Shaping a minibinder against a Pyrococcus furiosus regulatory protein

A methionine at the very start of the target chain lies beside the strand where this binder docks. The target is a regulatory protein from Pyrococcus furiosus, possibly a single domain of it, and the binder is a miniprotein of 66 residues. Every structure and outcome here comes from computational prediction, and none has been measured in an experiment.

Target sequence: MIRLRDLVEDKGVLLLIGNPRWLLKILVDKWSREKKVIIFGKLIISPQHPKNVIIHSDIPSSTTDIYPTVIEGYFDRKDIEKERILTFISNNYRKAPVIIYEEKYYFKRAFKSKLCHYLSYIAAYKRETVNFDKIEIFKLENCKIINRSIYIRRL

Starting binder: MKEVEIPVDNDFSDASILAIRDELIEKYGPPVIARGRTKDGDDVTFTLGPDGDLTVNINYARAALQ

Structure prediction before any mutation:
């Protein structure tokens, strides 16, 4: 069973799709309790430890420290920007966790992308009906799904 | 917590998962863990928590799903 709070504990790459801001907040609050967290994008959550959350508007350009990193947006970016993000990931994913956050449900595109090679997990959020929503956690090895957890929640 | 074995097919649609949830509530009541294996050899666990929330875990026998 894959637990939501245990996604990418110390390293690895997590792709969040379908705009699960609540999950992003849980992860950022967890890490920023004791260390800095870097967000390349906008502040779209209300962090519990704002002094530990560093916001940059630019795309990551180089290897940095061991800080957990959130990158807002990947699939709609220009190819040059995607390559810079992939370079950052290749240099950092074994040192600290990296989150790619997407509002759109880019599930199929993820499996057709160079990003897929780096993914440890995909967490996919979807409102299924007026009465239920669903979060699916896919564990990946070499761009192939080896485990799937489905959390169905009454609204 | 009760642990039971149930037949499991490869249908993990919302309707099928919710039908299994309703059956587990009626037959056993929360909390309960129900386990099964698909025809493809995948191990499936349905966990019905004390609050009525359902979690489904699928451990794939073949790792080449897309």
């Amino acid at each position: 069973m894959i637990r939501l709070r245990d996604l990418v504990e110390d390293k690895g790459v997590l792709l969040l799709i379908g705009n699960p801001r609540w999950l992003l907040k849980i992860l950022v609050d967890k890490w920023s309790r004791e260390k800095k967290v870097i967000i390349f994008g906008k502040l779209i959550i209300s962090p519990q430890h704002p002094k530990n959350v560093i916001i940059h508007s630019d795309i990551p350009s180089s290897t940095t420290d061991i800080y957990p990193t959130v990158i807002e947006g990947y699939f709609d970016r220009k190819d040059i920007e995607k390559e810079r993000i992939l370079t950052f990931i290749s240099n950092n994913y074994r040192k600290a966790p990296v989150i790619i956050y997407e509002e759109k449900y880019y599930f199929k595109r993820a499996f057709k992308s160079k990003l897929c090679h780096y993914l440890s997990y995909i967490a996919a959020y979807k409102r299924e009906t007026v009465n239920f929503d669903k979060i699916e956690i896919f564990k990946l090895e070499n761009c192939k799904i080896i485990n799937r957890s489905i959390y169905i929640r009454r609204l | 917590m009760k642990e039971v074995e149930i037949p499991v097919d490869n249908d993990f649609s919302d309707a099928s998962i919710l039908a299994i949830r309703d059956e587990l509530i009626e037959k056993y009541g929360p909390p309960v863990i129900a386990r099964g294996r698909t025809k493809d050899g995948d191990d499936v666990t349905f966990t019905l928590g004390p609050d009525g929330d359902l979690t489904v875990n699928i451990n794939y026998a073949r790792a080449a799903l897309q």

In the starting model, the binder's fourth strand and the loop after it pair backbone to backbone with target Ile146, Arg148, Ile150 and Ile152. The binder's first helix lies alongside, reaching target Glu128, Phe132 and Lys134. Each candidate is made from, and compared with, the current lead, meaning the best design so far.

What does Thr47Leu do in the binder's third strand, where threonine only grazes target Met1? Predicted binding stays about the same, and the substitution is not kept. Leucine also just brushes the methionine, so its extra hydrocarbon apparently finds little to cover.

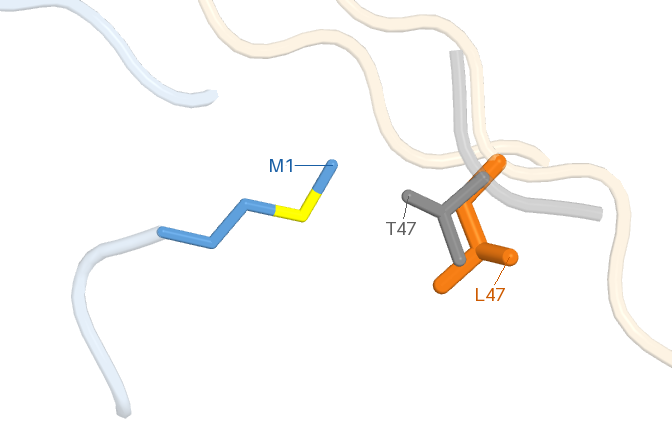
Thr47Leu is shown near target Met1, with the old side chain in gray, the new one in orange and the target in blue. Each close-up shows one of several predicted models, with close polar atoms joined by dashes; the text follows the consensus of the predictions, so the two can differ.

How does Val56Leu fare in the fourth strand, where valine hydrogen bonds through its backbone to target Ile150 and rests against that residue? It underperforms in silico and is dropped. Leucine keeps both interactions, so the contacts do not explain the loss. Possibly valine, which branches close to the backbone and favors strands, fits here better than a longer side chain.

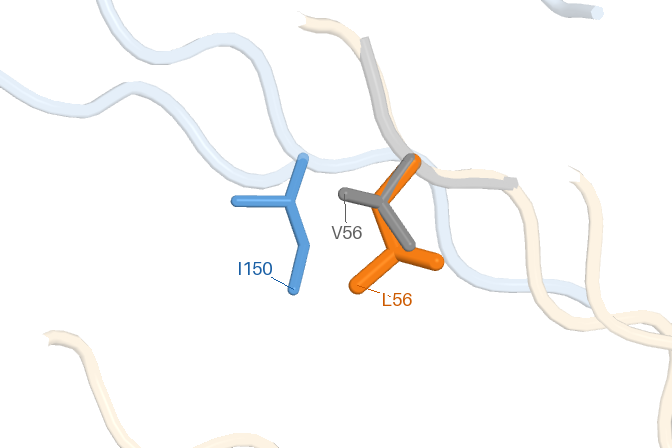
Val56Leu is shown beside target Ile150.

Binder Leu54 pairs with the backbone of target Ile152, so what follows from Leu54Trp? The modelled interaction is essentially unchanged, and leucine stays. Tryptophan leans on Ile152, but the backbone bond disappears, as does the contact between binder Leu18 and target Phe132. The gain and the losses may cancel.

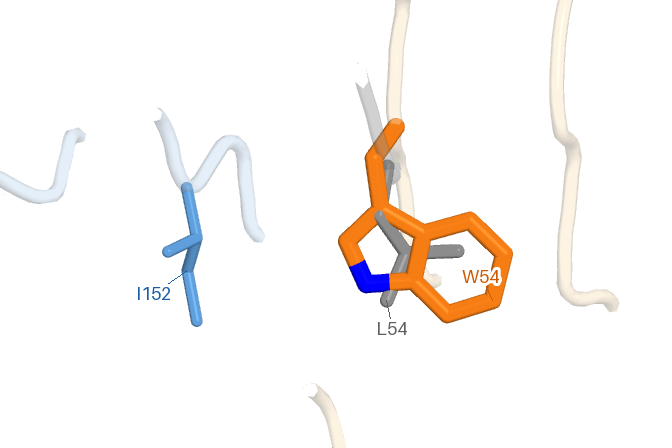
Leu54Trp appears with target Ile152.

What comes of Asp43Thr/Asn57Asp/Tyr60Ile, when binder Asp43 has no lasting contact, Asn57 touches target Met1 and hydrogen bonds to Asn147 and Ser149, and binder Tyr60 lies across target Ile145 through Arg148? The combination is predicted to impair binding severely and is discarded. Thr43 stays out of contact and Asp57 keeps the asparagine's partners, while Ile60 holds only the packing and backbone bond with target Ile146. Losing the broad tyrosine ring from this loop is a plausible cause, though the new charge at 57 could also matter.

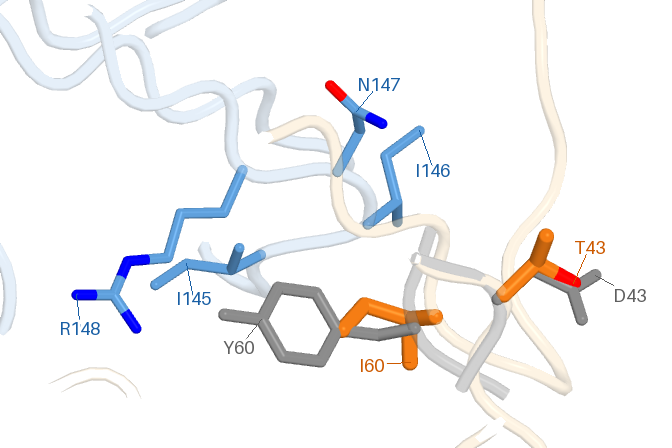
Tyr60Ile and Asp43Thr are shown with target Ile145, Ile146, Asn147 and Arg148.

In the binder's helix, Leu18 touches target Phe132 and Arg21 sits near the like charge of target Arg154, while binder Ile58 bonds to target Asn147 and Arg148 from the fourth strand. What does Leu18Met/Arg21Gly/Ile58Tyr do? The modelled interaction gets much weaker, and the current lead stands. Met18 moves to target Ile152 and Arg154, Gly21 has no stable partner, and Tyr58 keeps Arg148 but loses Asn147. Binder Ile17 and Val56 also stop packing against target Ile150, and binder Asn57 leaves Met1. Glycine may loosen the helix, but no substitution can be blamed alone.

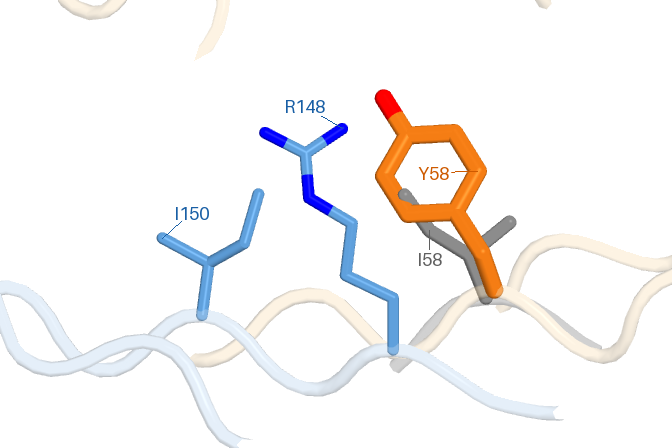
Ile58Tyr is drawn with target Arg148 and Ile150.

How about Thr55Tyr/Val56Phe/Ile58Asp, at strand positions that rest on target Met1 and Tyr151, on Ile150, and on Arg148, respectively? This candidate underperforms by a wide margin in silico and is set aside. The binder can no longer be placed reliably, so its new contacts are unknown. The aromatic rings may crowd the paired strands, and aspartate removes a hydrophobic side chain that favors strand geometry.

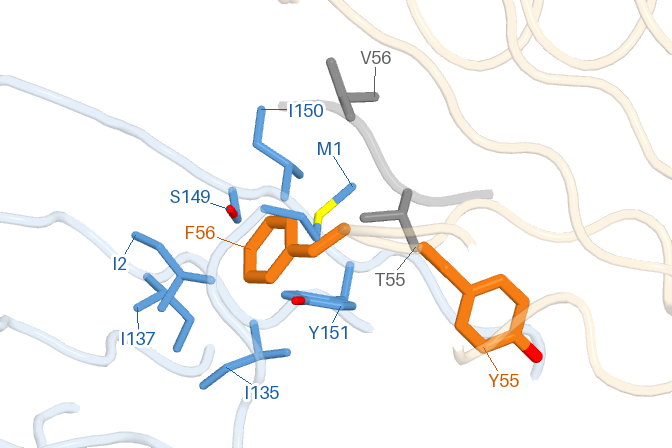
Val56Phe and Thr55Tyr, with the variant laid onto the earlier design's pose, are shown among target residues including Met1, Ile150 and Tyr151.

What is the effect of Leu18Gln/Leu54Phe/Asn57Ser, which alters the helix contact with target Phe132, the residue paired with target Ile152, and the asparagine bonded to target Asn147 and Ser149? It comes out level with the current lead in silico and is not adopted. Gln18 makes no lasting contact, Phe54 keeps the backbone bond, and Ser57 retains target Met1 and Asn147. Binder Ile17 slips off target Ile150. These positions seem to allow some variety, although opposing effects could be hidden.

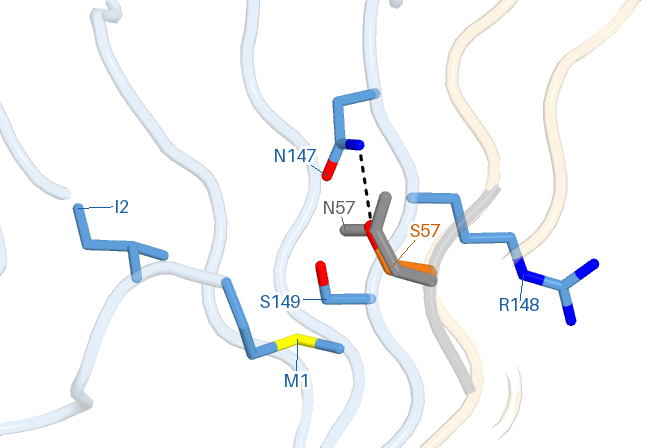
Asn57Ser is shown with target Met1, Ile2, Asn147, Arg148 and Ser149.

Binder Ile17 sits against target Ile150 and Ile152, with binder Thr55 on target Met1 and Tyr151 and binder Val56 on Ile150. Where does Ile17Val/Thr55Met/Val56Phe leave the design? It is predicted to impair binding greatly and goes no further. No dependable arrangement of the complex emerges. Both candidates containing Phe56 end this way, and Leu56 alone is unfavorable, which suggests limited room at 56 without isolating the phenylalanine's effect.

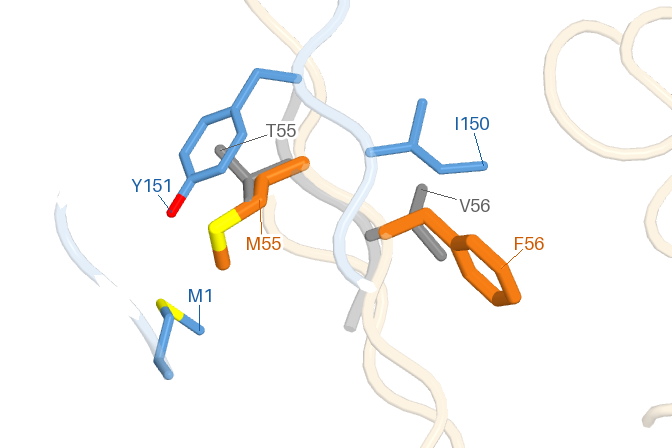
Thr55Met and Val56Phe appear with target Met1, Ile150 and Tyr151.

What happens with Leu65His in the binder's tail, where leucine only skims target Lys144 and Ile145? The modelled interaction holds steady, so the current lead remains. Histidine settles against Ile145 and hydrogen bonds to its backbone. A bond this near the chain end may do little more than replace one with water.

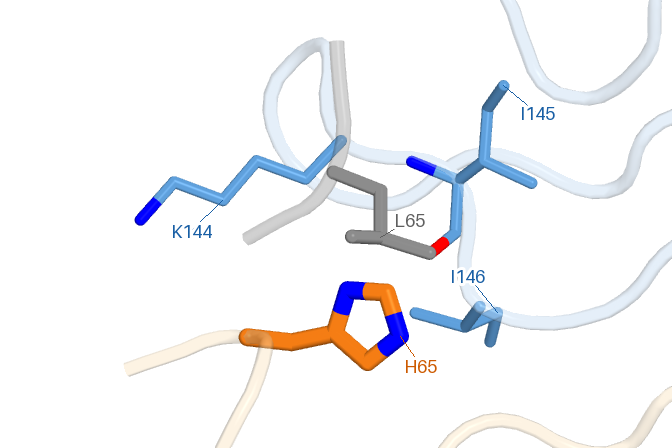
Leu65His, with the old binder laid onto the new pose, is shown beside target Lys144, Ile145 and Ile146.

How does Arg21Pro play out, given that this helix arginine lies close to the similarly positive target Arg154? The modelled interaction gets weaker, and arginine is retained. Pro21 has no consistent contact. Binder Leu54 gains packing against target Ile152, but binder Ile17 loses target Ile150 and binder Asn57 loses its bond to target Asn147. Proline lacks the backbone hydrogen that a helix uses, so distortion probably outweighs any relief from charge repulsion.

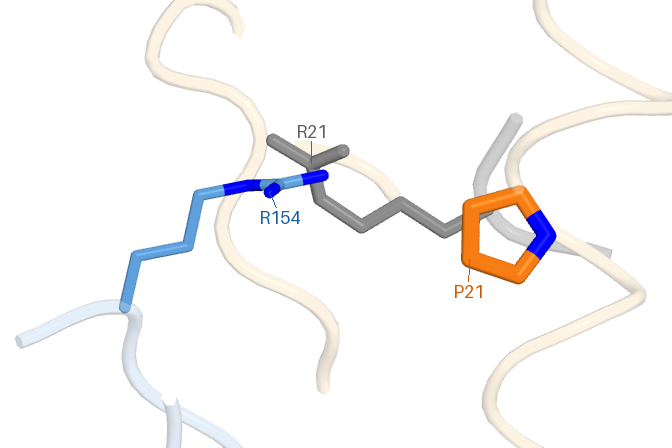
Arg21Pro is drawn near target Arg154.

What does Thr47Ile make of the threonine's glancing contact with target Met1? Predicted binding shows no real change, and the substitution is left behind. Isoleucine does pack against the methionine. Since neither it nor leucine helps, position 47 seems peripheral to the interface.

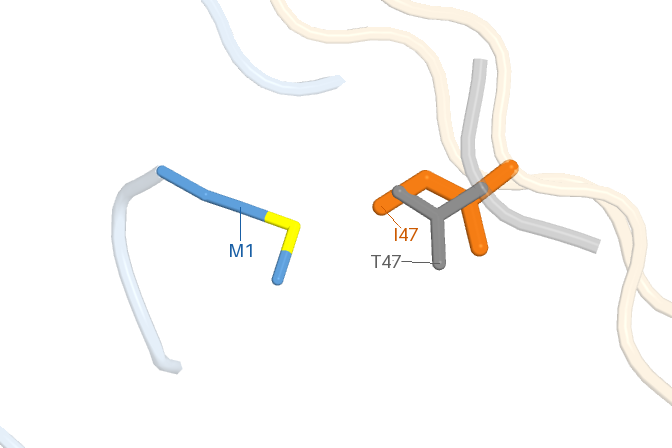
Thr47Ile is shown next to target Met1.

What about Asn57Val, where the binder's asparagine touches target Met1 and hydrogen bonds to target Asn147 and Ser149? It is predicted to impair binding and is rejected. Valine still meets Met1, but its side chain cannot hydrogen bond. Further along, binder Ile58 loses its bond to Asn147, and binder Tyr60 loses its backbone bond and packing with target Ile146. A polar group at 57 may help hold this stretch in place, consistent with serine being tolerated in an earlier combination.

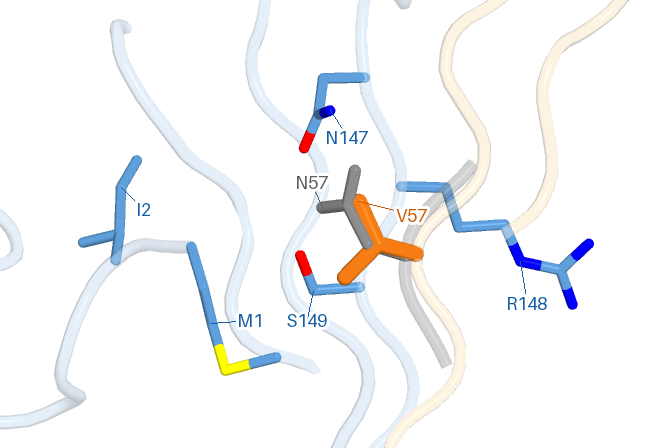
Asn57Val appears among target Met1, Ile2, Asn147, Arg148 and Ser149.

Binder Asp14 forms a salt bridge with target Lys134 while lying against the negative Glu128, binder Leu54 pairs with target Ile152, and binder Ala63 lightly meets target Lys144 through Ile146. What results from Asp14Ile/Leu54Ala/Ala63Thr? The candidate roughly matches the current lead in silico and is not carried forward. Ile14 contacts target Glu128, Phe132 and Ile152, Ala54 keeps the backbone bond, and Thr63 has no stable partner. Binder Phe12 also reaches target Ile150. New hydrophobic packing may compensate for the missing salt bridge.

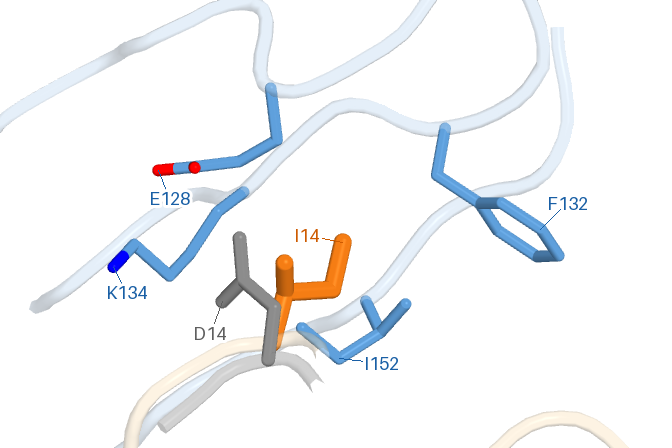
Asp14Ile is shown with target Glu128, Phe132, Lys134 and Ile152.

How does the binder respond to Phe12His/Val56Ser/Ile58Ser, when its loop residue Phe12 just reaches target Arg148, and its Val56 and Ile58 pair with and rest on target Ile150 and Arg148? The modelled interaction becomes far weaker, and none of the substitutions is kept. The binder's position is too uncertain for contacts to be read. Serine could in principle make the same backbone bonds, so lost hydrophobic packing and strand preference are likely factors, though His12 may contribute.

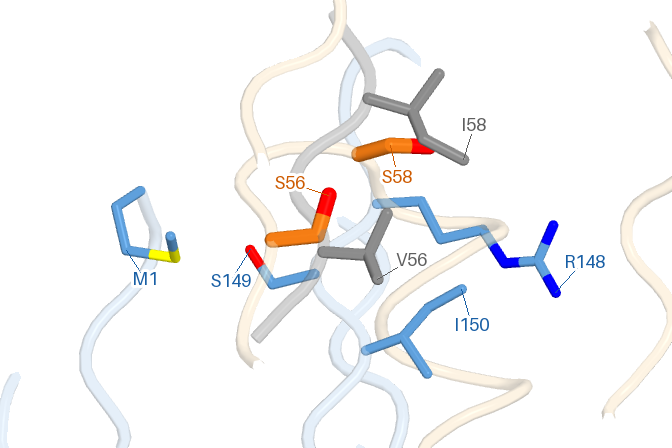
Ile58Ser and Val56Ser, with the variant laid onto the earlier design's pose, are shown with target Met1, Arg148, Ser149 and Ile150.

What does Thr55Val do where the strand's threonine lies against target Met1 and Tyr151? It outperforms the starting design in silico and becomes the current lead. Valine keeps the same neighbors, while binder Asn57 and Ile58 give up their hydrogen bonds to target Asn147. Exchanging a hydroxyl for a methyl preserves the branched shape and probably suits the nonpolar methionine and the tyrosine ring better.

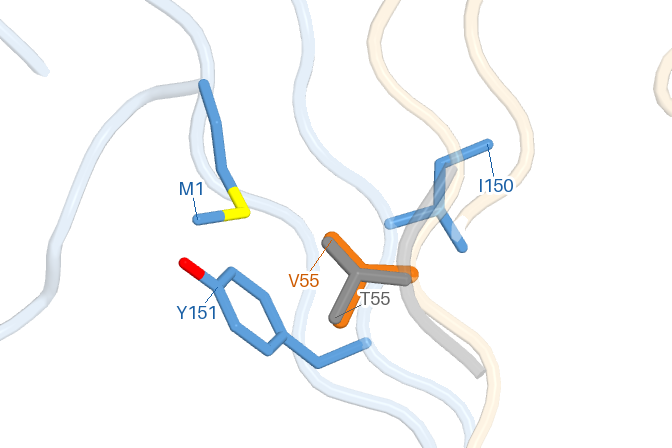
Thr55Val is drawn with target Met1, Ile150 and Tyr151.

With Val55 in place, binder Ala63 rests on target Lys144, so how does Ala63Pro fare in this loop? It is predicted to improve binding and joins Val55 in the current lead. Proline touches target Ile146 as well as Lys144, and binder Leu65 now settles on Lys144 too. The ring adds nonpolar surface and restricts the backbone, which may hold the tail in a shape that fits the target.

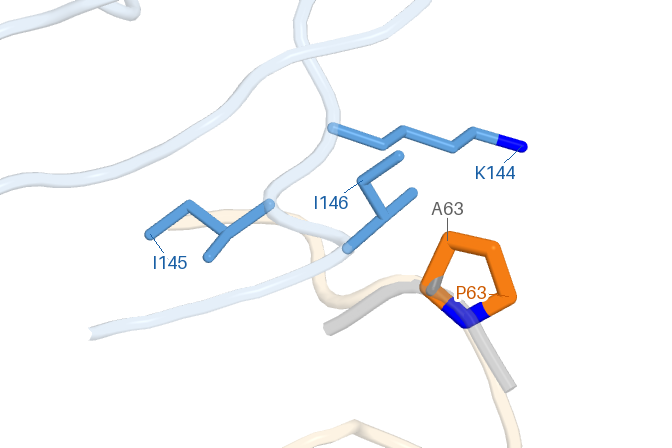
Ala63Pro is shown beside target Lys144, Ile145 and Ile146.

Binder Asn10 sits in a loop with no regular target partner, binder Asn59 brushes target Ile146 and Asn147, and binder Ala64 pairs with the backbone of target Ile145. What comes of Asn10Asp/Asn59Gln/Ala64Val? The modelled interaction gets stronger, and all three substitutions are kept. Asp10 remains out of contact, Gln59 hydrogen bonds to the backbone of target Ile146, and Val64 preserves the pairing with Ile145, although binder Gln66 leaves that residue. Glutamine's longer reach is a reasonable explanation, but its share cannot be separated from the others.

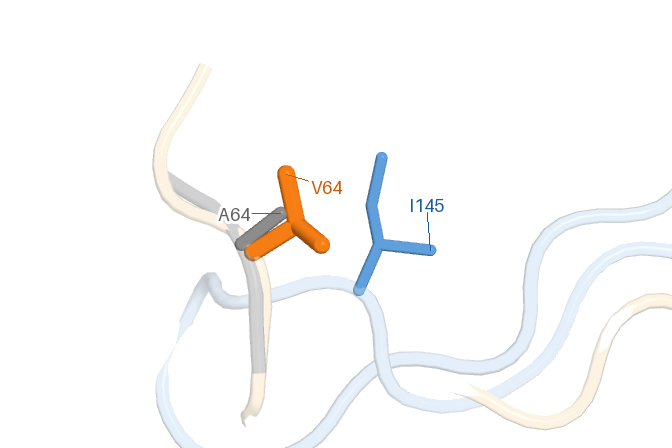
Ala64Val appears with target Ile145.

That candidate is the best design overall. It carries Asn10Asp/Thr55Val/Asn59Gln/Ala63Pro/Ala64Val and far outperforms the starting binder in silico.

Final binder: MKEVEIPVDDDFSDASILAIRDELIEKYGPPVIARGRTKDGDDVTFTLGPDGDLVVNIQYARPVLQ

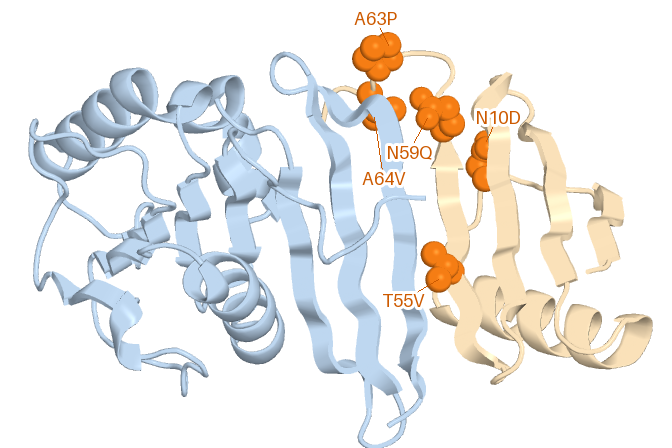
The whole final complex is shown with the target in pale blue, the binder in pale orange and the side chains that differ from the start as orange spheres.

What, then, does this target want from a binder? The predictions favor a strand and adjoining loop that pair with the target backbone from Ile145 to Ile152. Along the strand they favor compact, branched hydrophobic side chains: Val55 against target Met1 and Tyr151, Val56 against target Ile150, and Ile58 against target Arg148. Binder position 57 appears to need a polar side chain able to reach target Asn147 or Ser149, and Tyr60 supplies a broad ring beyond the strand. Support for Ile58 and Tyr60 comes only from combined substitutions.

In the binder's tail, the predictions favor Pro63 against target Lys144 and Ile146, while Gln59 and Val64 are supported as a group with Asp10. The helix covers target Ile150, Ile152 and Phe132 with its Ile17 and Leu18. Binder positions 47, 54 and 65 accept the alternatives tried without predicted benefit. The changes to avoid are a larger side chain at 56, valine at 57, proline in the helix at 21 and, with less certainty, glycine at 21 or small polar residues at 56 and 58.